# Swapping side chains on a minibinder for nucleoside 2-deoxyribosyltransferase

The starting design is a 64-residue minibinder with two helices, modelled against a bacterial nucleoside 2-deoxyribosyltransferase.

Target sequence: MMKQQRVYLSGGMEYADGEGASWRQNLQPWLETELGHSVFNPNVESDIFFASKYPNIDFRKAKVEDIVLYQEIVRQLVEIDCKEIAKHSDYVICYWDDGAQKGAGTKGELTMAKYFGKPVYLVTTFQLHDIPGWVLGCTTQFFKNFDELKSFLSITENES

Starting binder: MSPLSREEQQQANDIAWFRYSALIAKLAERLIAISKDDSGDAEEEKPRLRAGIRAAKRTRELFR

Predicted structure:
Amino acid sequence: MMKQQRVYLSGGMEYADGEGASWRQNLQPWLETELGHSVFNPNVESDIFFASKYPNIDFRKAKVEDIVLYQEIVRQLVEIDCKEIAKHSDYVICYWDDGAQKGAGTKGELTMAKYFGKPVYLVTTFQLHDIPGWVLGCTTQFFKNFDELKSFLSITENES
Amino acid sequence: MSPLSREEQQQANDIAWFRYSALIAKLAERLIAISKDDSGDAEEEKPRLRAGIRAAKRTRELFR
Repeated sequence: MMKQQRVYLSGGMEYADGEGASWRQNLQPWLETELGHSVFNPNVESDIFFASKYPNIDFRKAKVEDIVLYQEIVRQLVEIDCKEIAKHSDYVICYWDDGAQKGAGTKGELTMAKYFGKPVYLVTTFQLHDIPGWVLGCTTQFFKNFDELKSFLSITENES
Repeated sequence: MSPLSREEQQQANDIAWFRYSALIAKLAERLIAISKDDSGDAEEEKPRLRAGIRAAKRTRELFR
């Protein structure tokens, strides 16, 4: 009997529209309901983190107004997310858009995934030659849209 | 040969997990590519690909 798989949803947050929440919100229920997978959604988990540890913070404003506090908070988030990828995830789904390309977080997450042997399934509308070579080297398989990804996962996860 | 340390064993497991995941992805890609092909050759290949995916998934679980 196969153990429940766990997936990390990687993609732009700081420089993405709406922190990249829309595609994660659309995809997560499908992963949970149709595949029975456990999902680490960084948008959801960061909301929980802030509600618990920093309930009154304006986090994005802190980058400008209190860089020392901002740095301390980001260190904690980096540690949580890296540990999740390395220790608890079986695979990573990445949405690669302008926000992911501009920011650093997604690149770091994919590097962690590659180093710790986690396959990376990357969805993008970019031409592959426009994606940084480092990111291409971290990626296991590419998809033009989420429908292609879902078809792939339905075949790979529903064959047992 | 000396027994693997805990870290060395985990590195070997991570490599195996990745390699079997890449194999599964390749087999699935092929299965998708021939999914609309109704020729006799394609209809023979599809069950072998599905069986290969199942076998690779079971083997990969040994390295979790």

The binder's first helix supplies most of the interface. Its Asp14, Phe18 and Ser21 lie against the target's Phe116, Gly117 and Pro119, while its Ala25, Ala28 and Ile32 gather around the target's Phe152. The second helix reaches both ends of the target chain.

All structures and binding changes here are computed predictions, unconfirmed by measurement.

## Trial 1: Position 21

With tryptophan in place of Ser21, the design is expected to be a far weaker binder, so the serine stays. This small first-helix residue rests against the target's Pro119. The variant cannot be placed reliably, perhaps because a bulky indole ring has no room there.

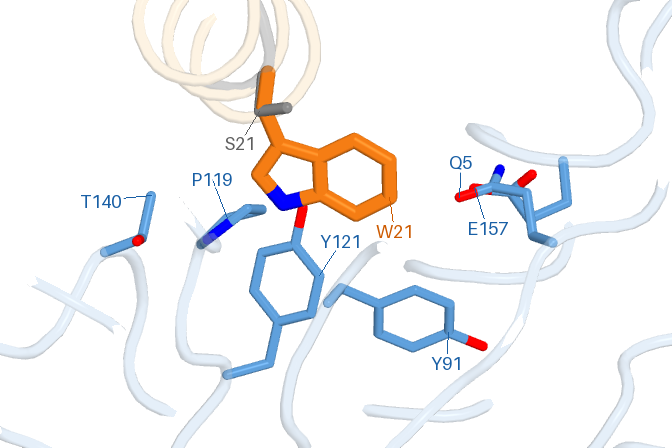
Tryptophan in place of Ser21, overlaid on the earlier pose near target Pro119 and Tyr121, with the old side chain gray, the new orange and target residues blue. Throughout, dashed lines are the polar contacts of just the one model drawn; only those that persist from model to model count as bonds in the text.

## Trial 2: Position 14

Asparagine in place of Asp14 is computed to be strongly favorable and is carried forward. Both side chains lie against the target's Phe116 and are similar in size, suggesting that this aromatic patch prefers an uncharged neighbor. Nearby, the binder's Gln11 gains a hydrogen bond to the backbone of target Tyr115 and its Phe18 reaches target Lys114, although its Trp17 loses a hydrogen bond to the backbone of target Asp90.

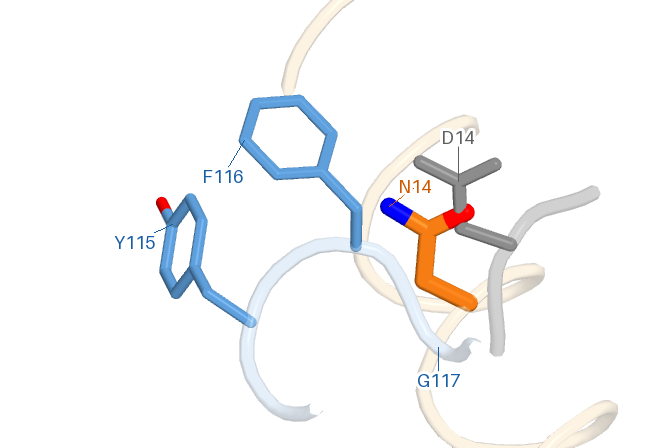
Asparagine in place of Asp14, beside target Tyr115, Phe116 and Gly117.

## Trial 3: Positions 17 and 53

Methionine in place of Trp17 and arginine in place of Ile53 are together computed to be strongly unfavorable, and neither is kept. The tryptophan only grazes the target's Asp90, Gly117 and Pro119, as the isoleucine does target Ile155. The variant has no dependable pose, and such light contacts do not explain the loss.

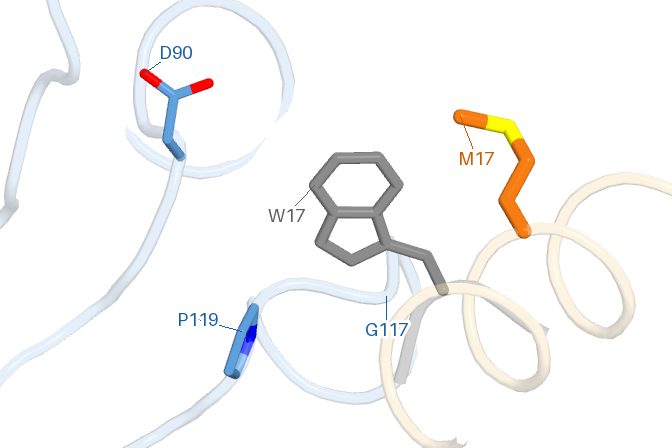
Methionine in place of Trp17, overlaid on the earlier pose near target Asp90 and Pro119.

## Trial 4: Positions 26 and 60

Serine in place of Lys26, with glutamate in place of Arg60, is expected to give a much weaker binder and is dropped. The lysine just brushes target Gln141, and the arginine has no stable partner. The shift toward negative charge might matter, but the variant's placement is too uncertain to tell.

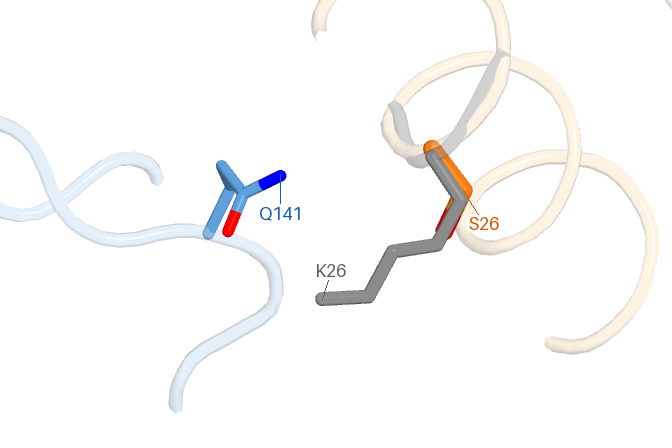
Serine in place of Lys26, overlaid on the earlier pose beside target Gln141.

## Trial 5: Positions 22 and 29

Glutamine in place of Ala22 and methionine in place of Glu29 are expected to make a stronger binder, now the best design so far. Position 22 only skims target Thr140 either way. Where the glutamate hardly reaches target Gln141, methionine settles against both it and target Phe152. A flexible, nonpolar chain plausibly suits that aromatic surface, though the two swaps' effects cannot be separated.

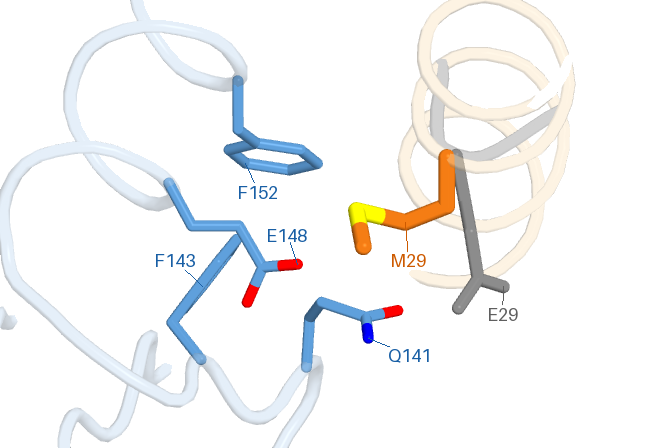
Methionine in place of Glu29, among target Gln141, Phe143, Glu148 and Phe152.

## Trial 6: Position 60

Tyrosine in place of Arg60 is computed to be highly unfavorable, so the arginine remains. Both sit on the second helix, in faint contact with target Pro119. That helix gains contacts with target Thr156 and Glu159, while the binder's Gln11 leaves target Tyr115. Local contacts offer little explanation, but both trials that remove this positive charge fare poorly.

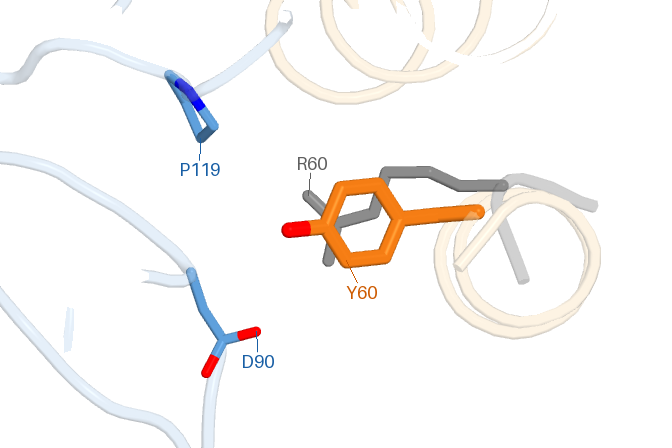
Tyrosine in place of Arg60, near target Asp90 and Pro119.

## Trial 7: Positions 11, 18 and 32

This trial puts isoleucine in place of Gln11, serine in place of Phe18 and tryptophan in place of Ile32. The result is expected to be a far weaker binder and is set aside. Position 11 loses its hydrogen bond, and position 32 trades target Phe152 for Glu148. Of the phenylalanine's target partners, Lys114, Gly117, Pro119 and Thr140, serine keeps only Gly117. Any of these losses could contribute.

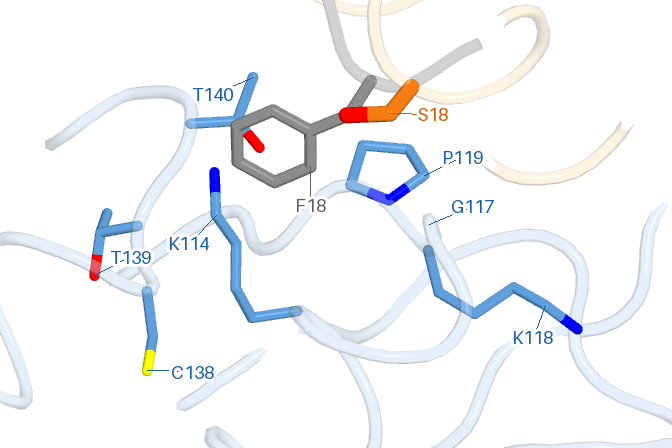
Serine in place of Phe18, facing target Lys114, Gly117, Pro119 and Thr140.

## Trial 8: Positions 17, 18 and 59

Tyrosine in place of Trp17, tryptophan in place of Phe18 and glutamate in place of Thr59 are computed to be favorable, and all three carry forward. Position 17 still leans on target Pro119, and position 59 stays off the interface. The new tryptophan gives up target Pro119 but adds Thr139 and a hydrogen bond to Thr140. Its ring NH, which phenylalanine lacks, may help, although the gain belongs to the trio.

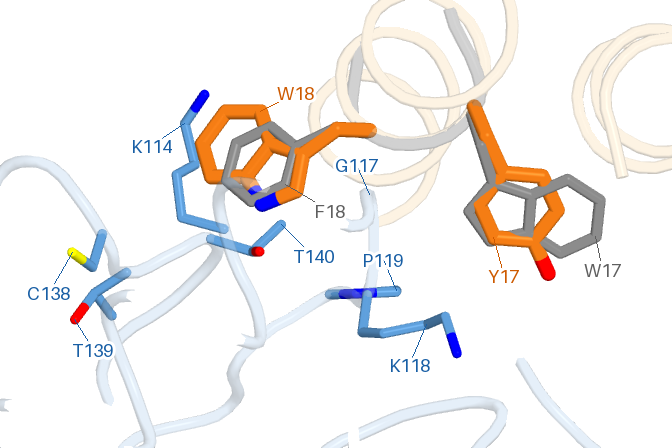
Tryptophan in place of Phe18 and tyrosine in place of Trp17, near target Pro119, Thr139 and Thr140.

## Trial 9: Position 26

Glutamate in place of Lys26 is computed to be neutral, and the lysine stays. Neither side chain holds a lasting contact with the target, which probably explains why this first-helix position tolerates a charge reversal.

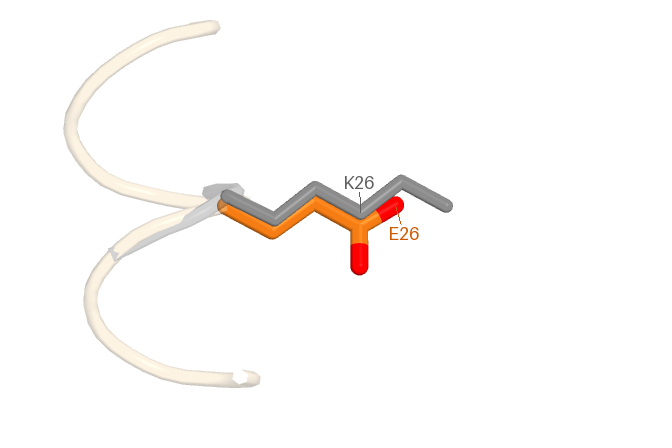
Glutamate in place of Lys26, with no target residue close enough to draw.

## Trial 10: Positions 22 and 57

With histidine in place of Gln22 and glycine in place of Lys57, predicted binding is about the same, so neither is adopted. Histidine sits more fully against target Thr140, while glycine forfeits the lysine's hydrogen bond to the backbone of target Thr156. The binder's Arg50 gains a salt bridge to target Glu159, so gains and losses may cancel.

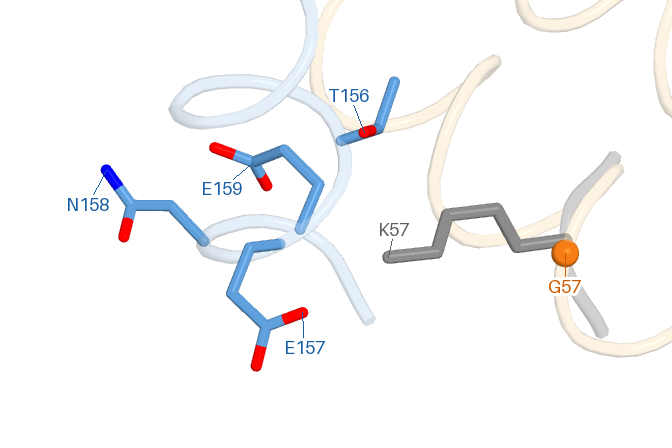
Glycine in place of Lys57, beside target Thr156 through Glu159.

## Trial 11: Positions 24 and 29

Alanine in place of Ile24, with isoleucine in place of Met29, is expected to yield a weaker binder and is discarded. Alanine no longer reaches target Thr156. The branched isoleucine at position 29 keeps the target's Gln141 and Phe143 but loses its Glu148 and Phe152. Shortening both side chains probably leaves this patch less well covered.

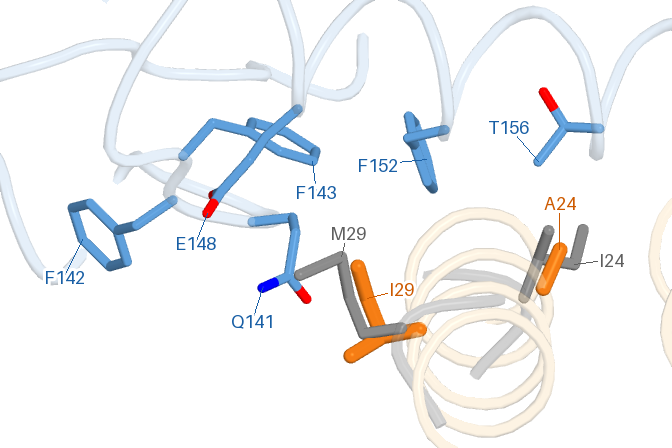
Isoleucine in place of Met29 and alanine in place of Ile24, near target Phe143, Phe152 and Thr156.

## Trial 12: Positions 30 and 62

Glutamine in place of Arg30 and arginine in place of Leu62 are computed to make little difference, leaving the best design so far unchanged. Neither position engages the target steadily before or after, consistent with a tolerance for different chemistry.

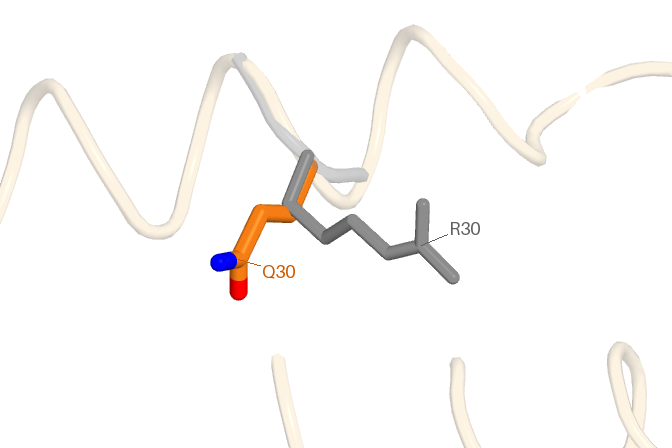
Glutamine in place of Arg30, with no target residue within drawing range.

## Trial 13: Positions 14, 18 and 24

Aspartate in place of Asn14, lysine in place of Trp18 and valine in place of Ile24 are computed to be very unfavorable, and none is kept. Lysine bonds to the backbone of target Lys114 but brings like charges together and abandons target Thr139 and Thr140. Aspartate returns a charge beside target Phe116, and the binder's Gln11 loses target Tyr115. Both charged swaps are plausible causes, while valine still reaches target Thr156.

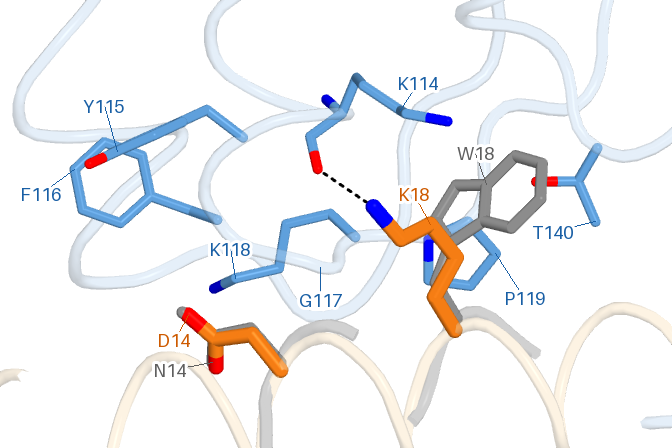
Lysine in place of Trp18 and aspartate in place of Asn14, near target Lys114 and Phe116.

## Trial 14: Positions 11, 21 and 25

A variant with isoleucine in place of Gln11, lysine in place of Ser21 and proline in place of Ala25 is expected to be a much weaker binder and goes no further. No trustworthy pose emerges, but each swap could hurt. Isoleucine's side chain cannot hydrogen-bond to target Tyr115, lysine may crowd target Pro119, and proline may kink the helix over target Phe152.

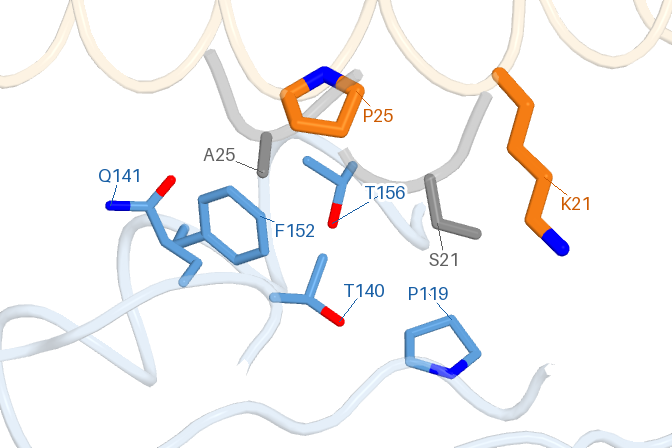
Proline in place of Ala25 and lysine in place of Ser21, near target Pro119, Gln141 and Phe152.

## Trial 15: Positions 18 and 29

Phenylalanine in place of Trp18 and isoleucine in place of Met29 leave computed binding roughly level and are not adopted. Phenylalanine loses the hydrogen bond to target Thr140 but picks up target Lys118 and Pro119, suggesting that aromatic coverage matters more than that bond. Isoleucine this time touches target Gln141 and Phe152, hinting that the alanine contributes to the loss in trial 11.

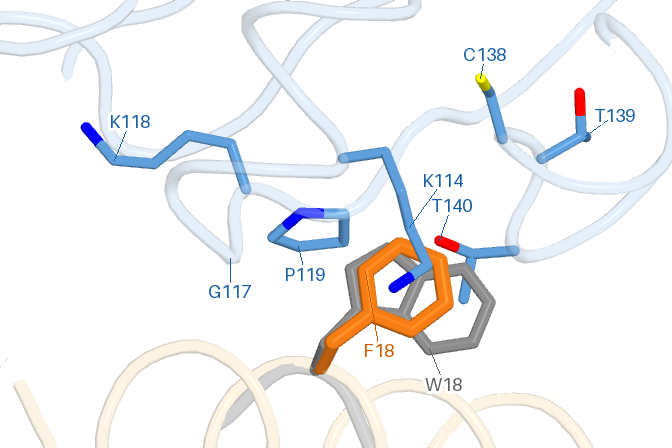
Phenylalanine in place of Trp18, among target Lys114, Lys118, Pro119 and Thr140.

## Trial 16: Positions 4, 22 and 59

Threonine in place of Leu4, leucine in place of Gln22 and threonine in place of Glu59 are computed to be neutral overall, so none carries forward. Positions 4 and 59 have no settled target partner. Leucine fits against target Thr140, but the binder's Ala25 loses target Gln141, possibly offsetting any benefit.

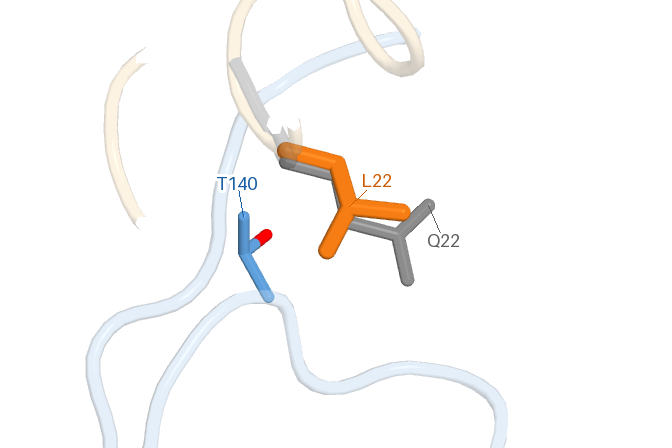
Leucine in place of Gln22, beside target Thr140.

## Trial 17: Positions 14, 31 and 57

With histidine in place of Asn14, arginine in place of Leu31 and threonine in place of Lys57, the design is expected to be a weaker binder and is dropped. It docks differently, and these positions leave the target's Phe116, Ile155 and Thr156. Arginine instead forms salt bridges with target Glu19 and Asp47, which apparently do not make up for the original fit.

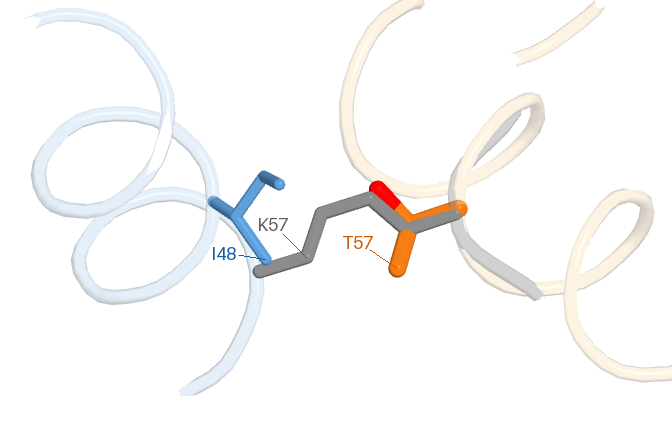
Threonine in place of Lys57 near target Ile48, with the old binder overlaid on the new pose.

## Trial 18: Positions 11 and 14

Valine in place of Gln11 and tyrosine in place of Asn14 are expected to give a comparable binder, and the best design so far stands. Valine loses the hydrogen bond to the backbone of target Tyr115, while tyrosine maintains contact with target Phe116. Either that bond is dispensable or the uncharged ring compensates.

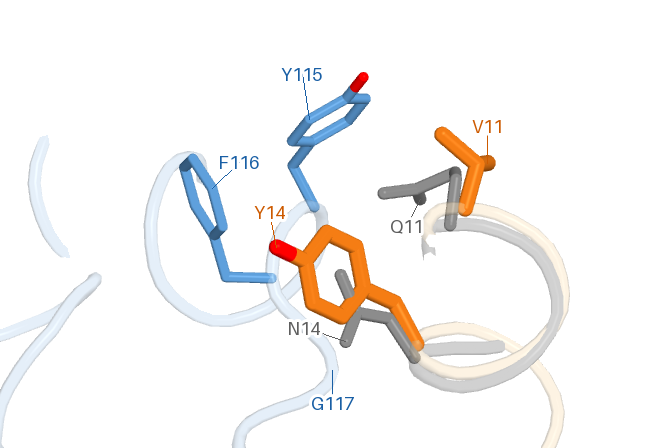
Tyrosine in place of Asn14 and valine in place of Gln11, beside target Tyr115 and Phe116.

## Trial 19: Position 25

Leucine in place of Ala25 is computed to be strongly unfavorable, so the alanine stays. Leucine keeps the target's Gln141 and Phe152 and adds its Thr140. However, the binder's Trp18 loses target Lys114 and Thr139, and the binder's Met29 loses target Gln141. Extra bulk may wedge the first helix away, despite new second-helix contacts with target Glu159.

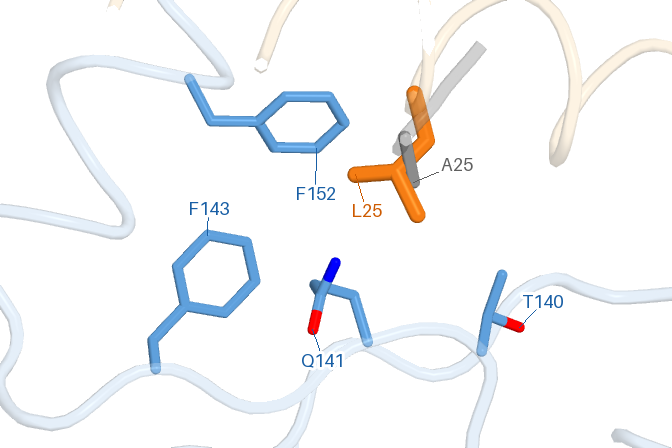
Leucine in place of Ala25, near target Thr140, Gln141 and Phe152.

## What this target wants

The overall best design comes from trial 8 and is expected to be a far stronger binder than the start. It carries Asn14, Tyr17, Trp18, Gln22, Met29 and Glu59.

Final binder: MSPLSREEQQQANNIAYWRYSQLIAKLAMRLIAISKDDSGDAEEEKPRLRAGIRAAKRERELFR

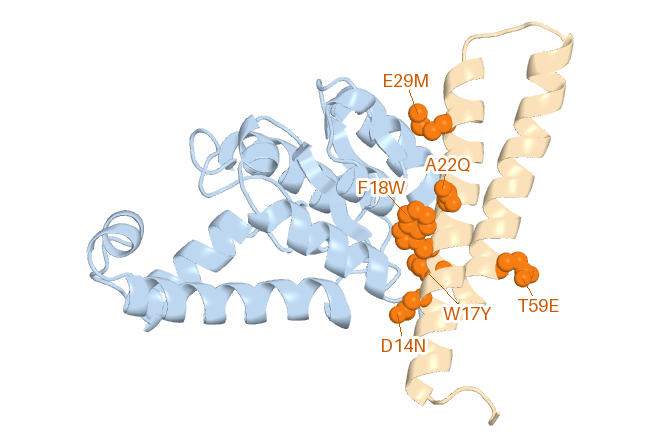
The final complex, with the target pale blue, the binder pale orange and side chains that differ from the start as orange spheres.

The predictions favor a first helix that spans two target patches. At one, they favor an uncharged residue at binder position 14 against target Phe116, and aromatic rings at 17 and 18 over the surface around target Gly117, Pro119 and Thr140. At the other, the preferred design sets nonpolar side chains at 24, 28, 29, 31 and 32 against target Phe143, Phe152, Ile155 and Thr156. Between them, small residues at 21 and 25 appear to let the helix sit close.

At the edges, the binder's Gln11 and Lys57 supply seemingly replaceable hydrogen bonds, and its Arg64 pairs with target Asp90. Its Arg60 looks worth keeping, while positions 26, 30, 59 and 62 seem tolerant. The predictions argue against bulk at 21 or 25 and negative charge at 14. On the less direct evidence of combined swaps, they also discourage a small or positive side chain at 18 and proline within the first helix.